A phenylalanine near the end of a helix, flanked by acidic residues, marked the binding site on the UPF0122 protein FEZ08_09760, from the Terrabacteria group. The binder was a 113-residue nanobody. All structures and all effects of mutations described here were computed, not measured. Residues are numbered sequentially along each chain, not by an antibody scheme.

Target sequence: MEKKVRLISLYELYQQLFTEKQQAYFEEYYFEDLSLAEIAENHQVSRNAVHDQVKKVEHGLETYEAKLGMLEMAMTYEQLLEKIYAAESLETVKALLDEARIEVEVTIGRD

Starting nanobody: DVQLQASGGGSVQAGGSLRLSCVASQNILSFLWIGWYRQVPGSQRERVALILRLTKYYAGSVEGRFTISRDNAKNSIYLQMNNLKPEDSAVYYCRADSSDSYWGQGTQVTVSS

Here is the predicted structure of the unmutated complex.
């Protein structure tokens, strides 16, 4: 997965865990296509301060994903749904669903 | 290669409503996000409303007045603009993004006081 695509996908899941300043800088950089210098001018801070905050968000996103796994879980379920949609028989659908039940039980440790 | 066709612009009185449409030449679910930006001459383009897989993002100045929606079967997004103000006057652009950014031609919105 390309870095930009991954970071935006993670941001959608974890954005509320960052400060308003961090959210503004990340969104201006990735959604508004502003340069670090332009963001710095908008907020009257140094370019390095903006760079450090954007990097903290990028690293924080990966840290949250390493601990929580929300993107990995979402991708696993989307892949399952694609296989079910492409399945040519009810037997195949049931096998895919049975496999998915085993994975859920292992992941969350429940019956 | 990706083509985005925006329509629905026009002139309205302050307090009025407009609905913008954008039709994509391919499945809009293939994009990381799709949405609307606007530009006043001499200014940079600014985000209005984006729709991602799970969330929507609105500019603070339009929140509560504008609603973005998606019709996957028609490869289309819509921007319902209510309670329009003169400061909403701009050229509105549809944008789809993933690895690359794709921009449609603008549609003019003019709100008179």
């Amino acid at each position: 997965m390309e870095k930009k695509v991954r970071l935006i996908s993670l941001y959608e899941l974890y954005q509320q865990l960052f400060t308003e300043k961090q959210q503004a800088y990340f969104e201006e950089y990735y959604f508004e296509d502003l340069s670090l210098a332009e963001i710095a001018e908008n907020h009257q801070v140094s370019r390095n301060a903006v760079h450090d905050q954007v990097k903290k968000v990028e690293h924080g996103l990966e840290t949250y994903e390493a601990k929580l796994g929300m993107l990995e879980m979402a991708m696993t379920y989307e892949q399952l749904l694609e296989k079910i949609y492409a399945a040519e028989s009810l037997e195949t659908v049931k096998a895919l669903l049975d496999e998915a039940r085993i994975e859920v039980e292992v992941t969350i440790g429940r019956d | 290669d990706v083509q985005l066709q925006a329509s629905g612009g026009g002139s309205v009185q302050a307090g009025g409503s407009l609905r913008l449409s954008c039709v994509a030449s391919q499945n809009i679910l293939s994009f990381l996000w799709i949405g609307w930006y606007r530009q006043v001459p001499g200014s940079q383009r600014e985000r209005v409303a984006l729709i991602l897989r799970l969330t929507k993002y609105y500019a603070g100045s339009v929140e509560g007045r504008f609603t973005i929606s998606r019709d996957n079967a028609k490869n289309s997004i819509y921007l319902q603009m209510n309670n329009l103000k003169p400061e909403d006057s701009a050229v509105y652009y549809c944008r789809a993004d993933s690895s690359d950014s794709y921009w449609g031609q603008g549609t003019q919105v003019t709100v008179s006081s």

That phenylalanine, the target's Phe31, lay against the nanobody's Trp33, Leu50, Leu52 and Tyr57, while its backbone accepted hydrogen bonds from Tyr37 and Arg95. Nearby, the target's Glu27 and Glu32 formed salt bridges with the framework residue Arg47. A helix near the target's N-terminus supplied Lys4, Val5 and Ile8, which faced CDR1 and CDR3, and Glu12, which faced CDR2. Each candidate was made by mutating the current lead, initially this starting nanobody, and was compared with it.

The candidate carrying R53G was predicted to bind less well than the current lead. In CDR2, Arg53 had hydrogen-bonded to the target's Glu12 through its backbone, whereas glycine hardly reached that residue, and the neighbouring Leu54 also lost its packing there. Glycine's flexibility may have loosened the turn that presented the backbone to Glu12.

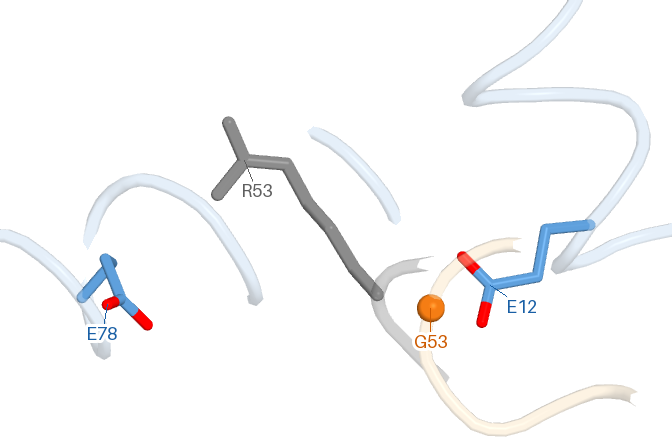
R53G near Glu12 and Glu78, with the old side chain in gray, the new one in orange and target residues in blue. Only one of the repeated predictions is pictured each time, with dashes for its possible hydrogen bonds; the text counts only contacts that most of the models share.

Variant L54N/Y57H/S99K had a predicted affinity similar to the lead's. In CDR2, Asn54 kept the backbone hydrogen bond to the target's Glu12 without leucine's packing. His57 kept the bond to Gln15 but gave up tyrosine's packing on Tyr11, Gln15 and Phe31. In CDR3, Lys99 lost serine's bond to Glu2. These lost contacts seemed dispensable, although opposing effects could have cancelled.

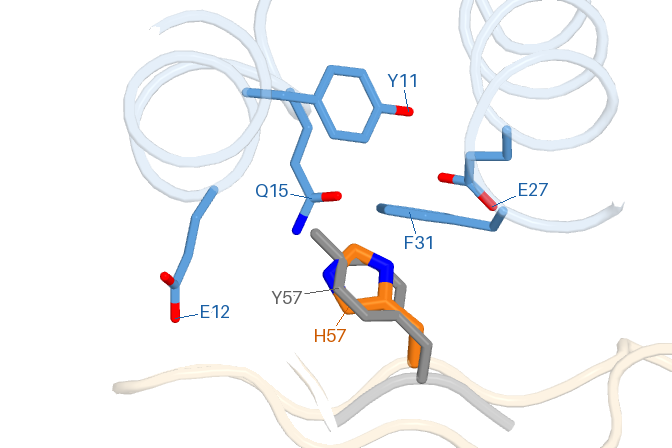
Y57H with the target's Tyr11, Glu12, Gln15, Glu27 and Phe31.

For L50Q/L52H/S99D, binding was expected to fall. Gln50 scarcely met the target's Phe31, which leucine had packed against, while His52 still lay on Glu12 and Phe31. Asp99 brought a negative charge close to Glu2, and Tyr57 lost its hold on Gln15 and Phe31. Polar groups beside the phenyl ring were a plausible cause, but this candidate could not separate the mutations.

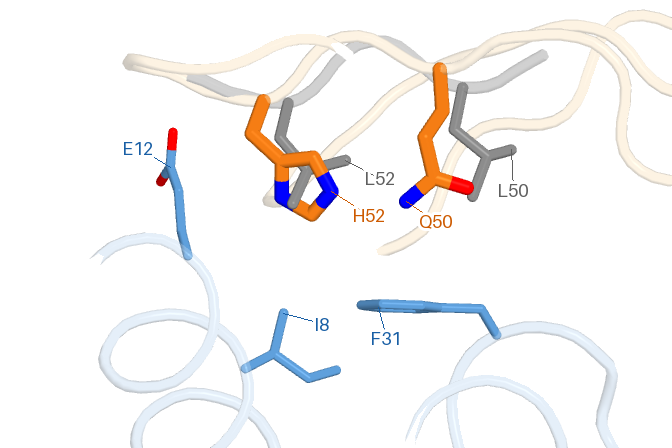
L52H and L50Q with the target's Ile8, Glu12 and Phe31.

D97W made no clear difference to predicted complex formation. The CDR3 aspartate had formed a salt bridge with the target's Lys4; tryptophan instead spread over Lys4, Val5 and Ile8, and Ser98 lost its backbone bond to Lys4. Hydrophobic contact apparently made up for the polar interactions it displaced. The starting nanobody remained the lead.

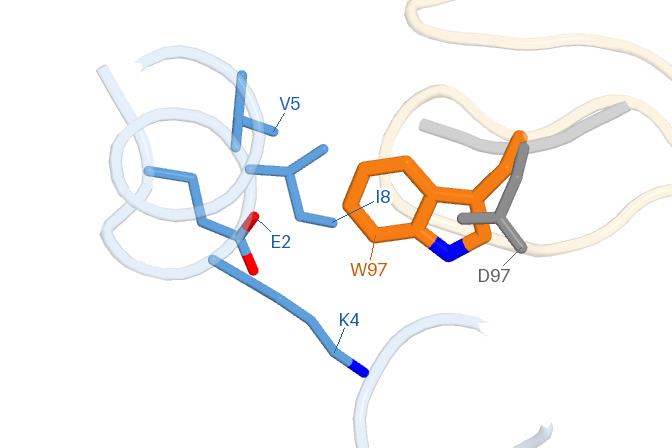
D97W with the target's Glu2, Lys4, Val5 and Ile8.

The candidate carrying L50F/R95P/D97E was predicted to bind far less well than the lead. It had no reliable docked arrangement, so its contacts could not be read. Proline could not reproduce Arg95's bonds to the target's Phe31 backbone and Asp33, phenylalanine might have crowded Phe31, and glutamate lengthened the side chain paired with Lys4. Any of these could have contributed.

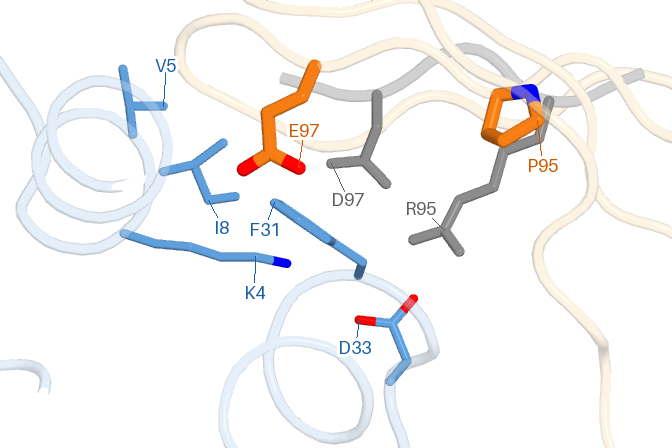
D97E and R95P with the target's Lys4, Val5, Ile8, Phe31 and Asp33.

Variant S98V had about the same predicted affinity as the lead. The backbone of this CDR3 serine had bonded to the target's Lys4, while valine only grazed Val5. That hydrogen bond therefore appeared to contribute little.

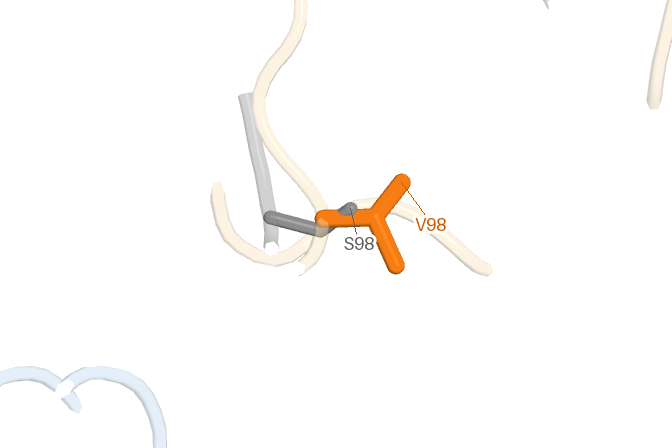
S98V, with no target residue close enough to be drawn.

For R95I, binding was expected to fall sharply, and the complex could not be modelled with confidence. From the base of CDR3, Arg95 had hydrogen-bonded to the target's Phe31 backbone and paired with Asp33. Isoleucine has neither the charge nor the side-chain donors for that job, which probably explained the loss.

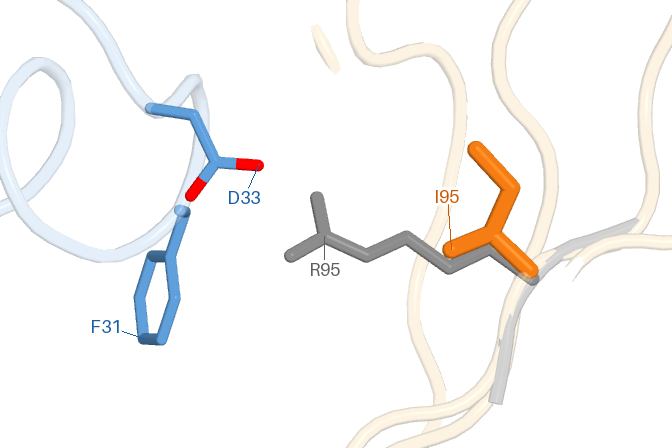
R95I, laid onto the earlier design's pose, with the target's Phe31 and Asp33.

L52E/R53K/L54S brought a large predicted loss in complex formation, and no dependable pose emerged. All three CDR2 residues had contacted the target's Glu12, and Leu52 had also covered Phe31. A glutamate between a phenyl ring and another carboxylate would be poorly accommodated, making L52E a reasonable suspect, though it was not tested alone.

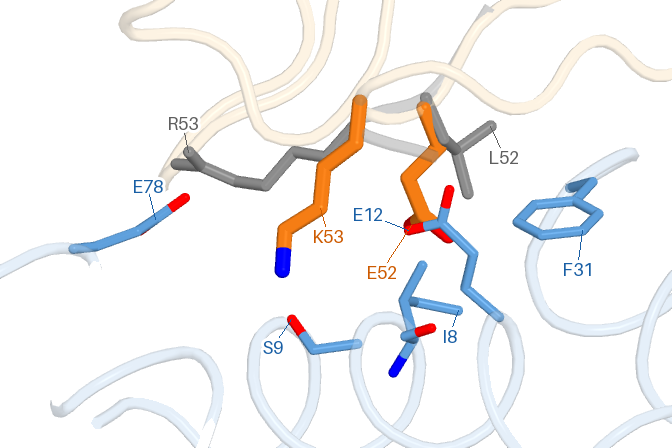
L52E and R53K, laid onto the earlier design's pose, with the target's Ile8, Ser9, Glu12, Phe31 and Glu78.

The candidate carrying S99D was predicted to match the lead. Serine's hydrogen bond to the target's Glu2 gave way to an aspartate resting against that like-charged residue, perhaps tolerated because a chain end can adjust easily. This suggested that the earlier loss with L50Q/L52H/S99D had come from its CDR2 mutations.

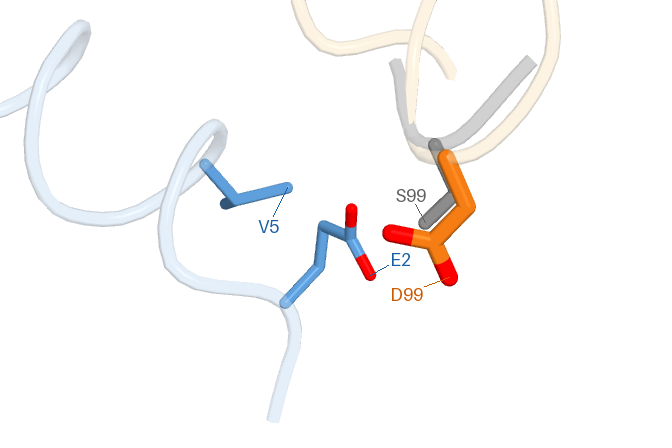
S99D with the target's Glu2 and Val5.

Variant L32N had lower predicted affinity than the lead. In CDR1, leucine had covered the target's Val5 and Ile8, but asparagine reached only Val5. Contacts also shifted elsewhere: Tyr57 left Gln15 and Phe31, while the framework's Gln44 and Arg47 gained packing. A short polar side chain seemed a poor partner for this hydrophobic stretch of helix.

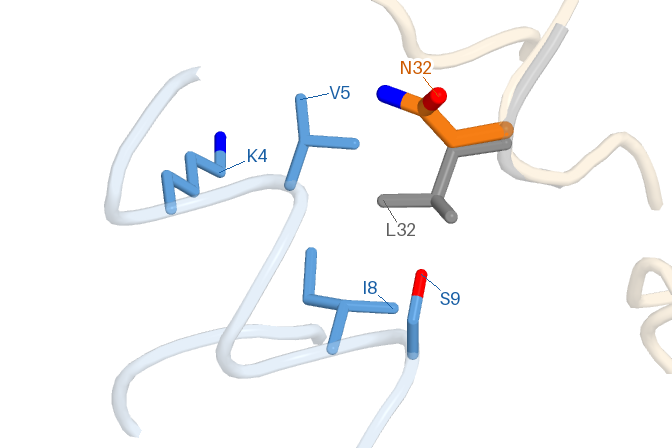
L32N with the target's Lys4, Val5, Ile8 and Ser9.

For W33V, binding was expected to drop steeply, and the nanobody could not be placed reliably on the target. The CDR1 tryptophan had spanned the target's Lys4, Ile8 and Phe31, linking two helices. Valine was probably too small to fill the space between Ile8 and Phe31.

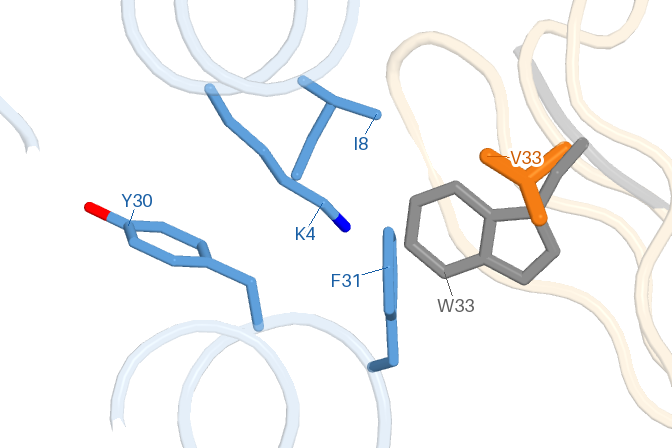
W33V, laid onto the earlier design's pose, with the target's Lys4, Ile8, Tyr30 and Phe31.

S101D produced a predicted loss in complex formation. Neither serine nor aspartate at this CDR3 position touched the target consistently. Ser98 lost its backbone bond to the target's Lys4, but other candidates had shed that bond without penalty, so the contacts did not explain the result.

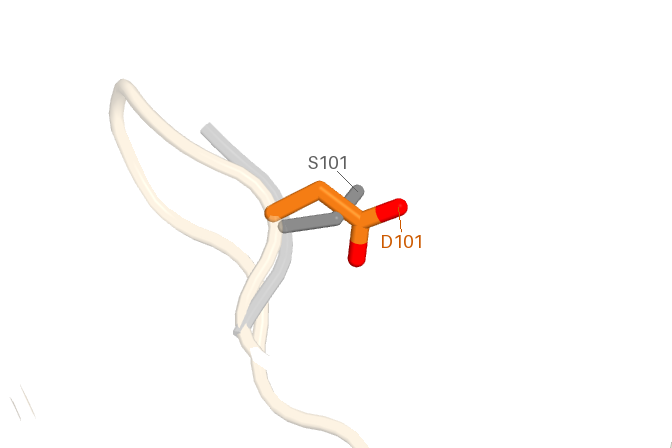
S101D, with the old binder laid onto the new pose and no target residue close enough to be drawn.

The candidate carrying R95A was predicted to bind much more weakly than the lead, and it too lacked a trustworthy pose. Alanine removed the group that had engaged the target's Phe31 backbone and Asp33, without introducing isoleucine's branched bulk. Together, R95A and R95I pointed to the missing arginine as the problem, more than to the shape of its replacement.

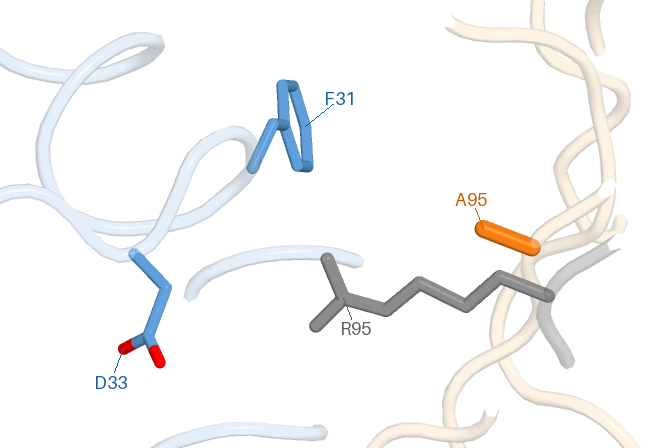
R95A with the target's Phe31 and Asp33.

Variant Y57N had higher predicted affinity and became the current lead. In CDR2, tyrosine had packed on the target's Tyr11, Gln15 and Phe31 and hydrogen-bonded to Gln15. Asparagine made only glancing contact with Gln15, Glu27 and Phe31. A small amide may have suited this partly polar edge better than a bulky ring, but these contacts offered no clear reason for the gain.

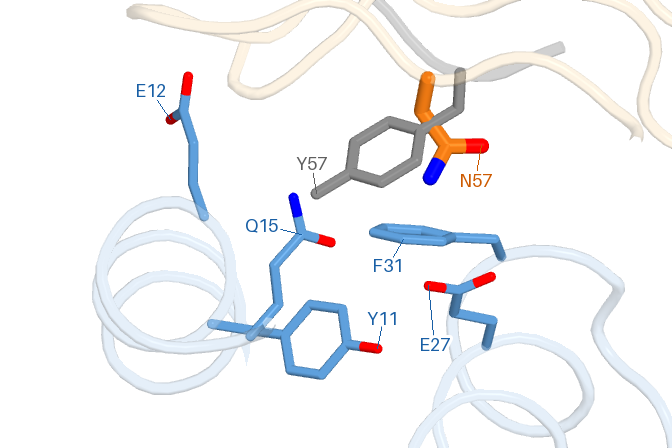
Y57N with the target's Tyr11, Glu12, Gln15, Glu27 and Phe31.

For L32M/R53K/T55G, binding was expected to fall relative to the Y57N lead. Like asparagine before it, Met32 touched the target's Val5 but missed Ile8. Lys53 lost the backbone bond to Glu12, and Gly55 kept its own backbone bond but lacked threonine's side-chain bond and packing there. Contact thinned in both CDR1 and CDR2, so no single mutation could be blamed.

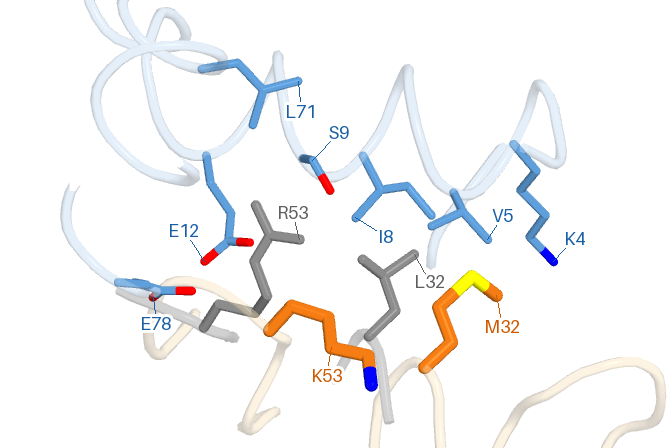
L32M and R53K with nearby target residues, including Val5, Ile8, Glu12 and Glu78.

R53S left predicted complex formation essentially unchanged, and the lead stayed as it was. Serine preserved the backbone hydrogen bond to the target's Glu12. Set beside R53G, this suggested that position 53 mattered more for the shape of the turn than for arginine's charge.

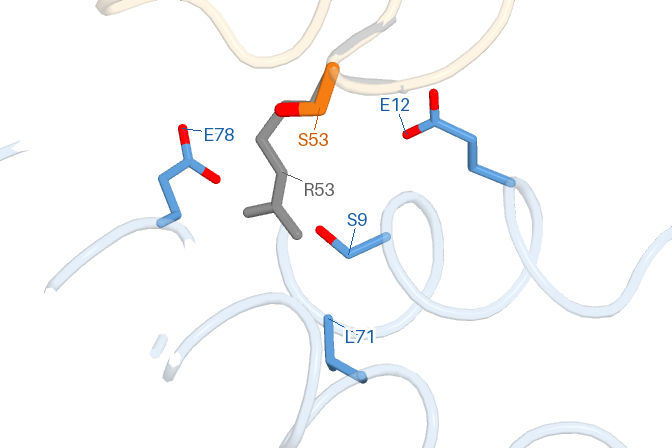
R53S with the target's Ser9, Glu12, Leu71 and Glu78.

The candidate carrying W33Y was predicted to outperform the lead, and it took over with Y57N retained. Tyrosine kept tryptophan's packing on the target's Ile8 and Phe31 but no longer reached Lys4. Given the result with valine, the position seemed to need an aromatic ring spanning Ile8 and Phe31. The smaller ring may have fitted more comfortably, though no new contact accounted for the gain.

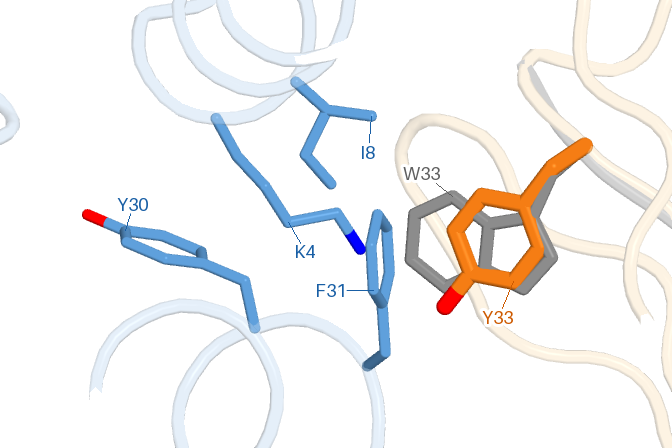
W33Y with the target's Lys4, Ile8, Tyr30 and Phe31.

Variant L54R/D97W/S99G had higher predicted affinity and became the lead, carrying W33Y and Y57N forward. Arg54 kept the backbone bond and packing at the target's Glu12, added salt bridges to Glu12 and Glu78, and lay against Ala74. Trp97 again exchanged the Lys4 salt bridge for packing on Lys4, Val5 and Ile8, while Gly99 gave up the bond to Glu2. D97W alone had been neutral in the starting nanobody, so arginine's reach into the acidic patch was an attractive explanation, but neither L54R nor S99G was tested alone.

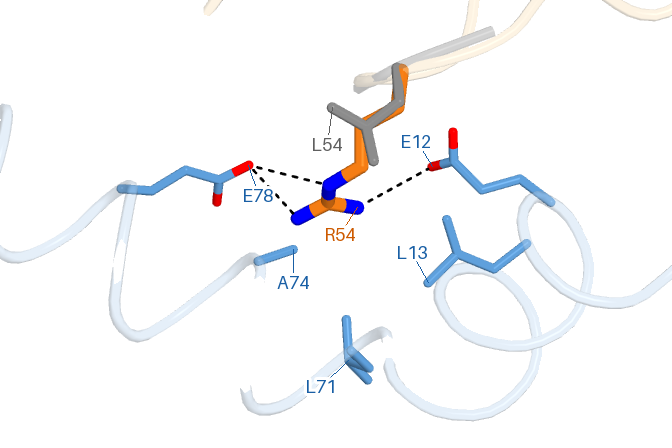
L54R with the target's Glu12, Leu13, Leu71, Ala74 and Glu78.

For L52H, binding was expected to fall far below that of the lead. Histidine still packed on the target's Glu12 and Phe31, as leucine had. In the framework, however, Arg47 lost its packing on Glu27 and Phe31, and Gln44 lost a hydrogen bond to Asn42. A flat, polar ring may have fitted this spot poorly enough to shift the whole nanobody, consistent with the earlier losses when position 52 was made polar.

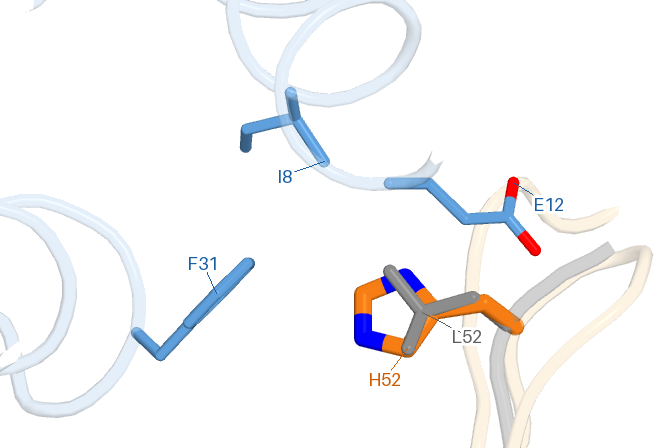
L52H with the target's Ile8, Glu12 and Phe31.

The best design overall therefore carried W33Y/L54R/Y57N/D97W/S99G. It was predicted to bind far better than the starting nanobody, with a confidently modelled interface in which Asn57 now hydrogen-bonded to the target's Gln15 and Glu27.

Final nanobody: DVQLQASGGGSVQAGGSLRLSCVASQNILSFLYIGWYRQVPGSQRERVALILRRTKNYAGSVEGRFTISRDNAKNSIYLQMNNLKPEDSAVYYCRAWSGDSYWGQGTQVTVSS

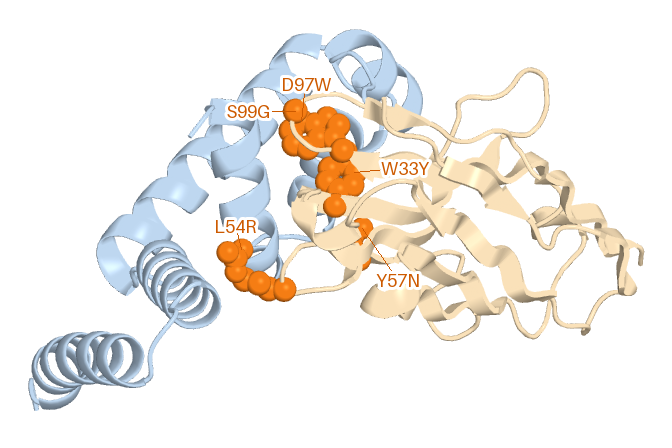
The whole final complex, with the target in pale blue, the nanobody in pale orange and side chains that differ from the start as orange spheres.

For this target, the predictions favored a close-fitting hydrophobic cover over Phe31, Ile8 and Val5. On the binder, that meant an aromatic residue at 33, preferably tyrosine, and leucines at 32 and 52, with Leu50 also retained against Phe31. They favored arginine at 95 to engage the target's Asp33 and Phe31 backbone, alongside the untested framework contacts of Tyr37 and Arg47. Around the target's Glu12, they favored a CDR2 turn that kept its backbone hydrogen bonds, with Thr55 in place and, less certainly, arginine at 54 reaching toward Glu78. Binder position 57 did better with a small amide than with tyrosine, while 97, 98 and 99 accepted varied side chains. The changes the predictions disfavored were replacing Arg95, shrinking position 33 to valine, making 32 or 52 polar, putting glycine at 53 and, for reasons that remained unclear, putting aspartate at 101.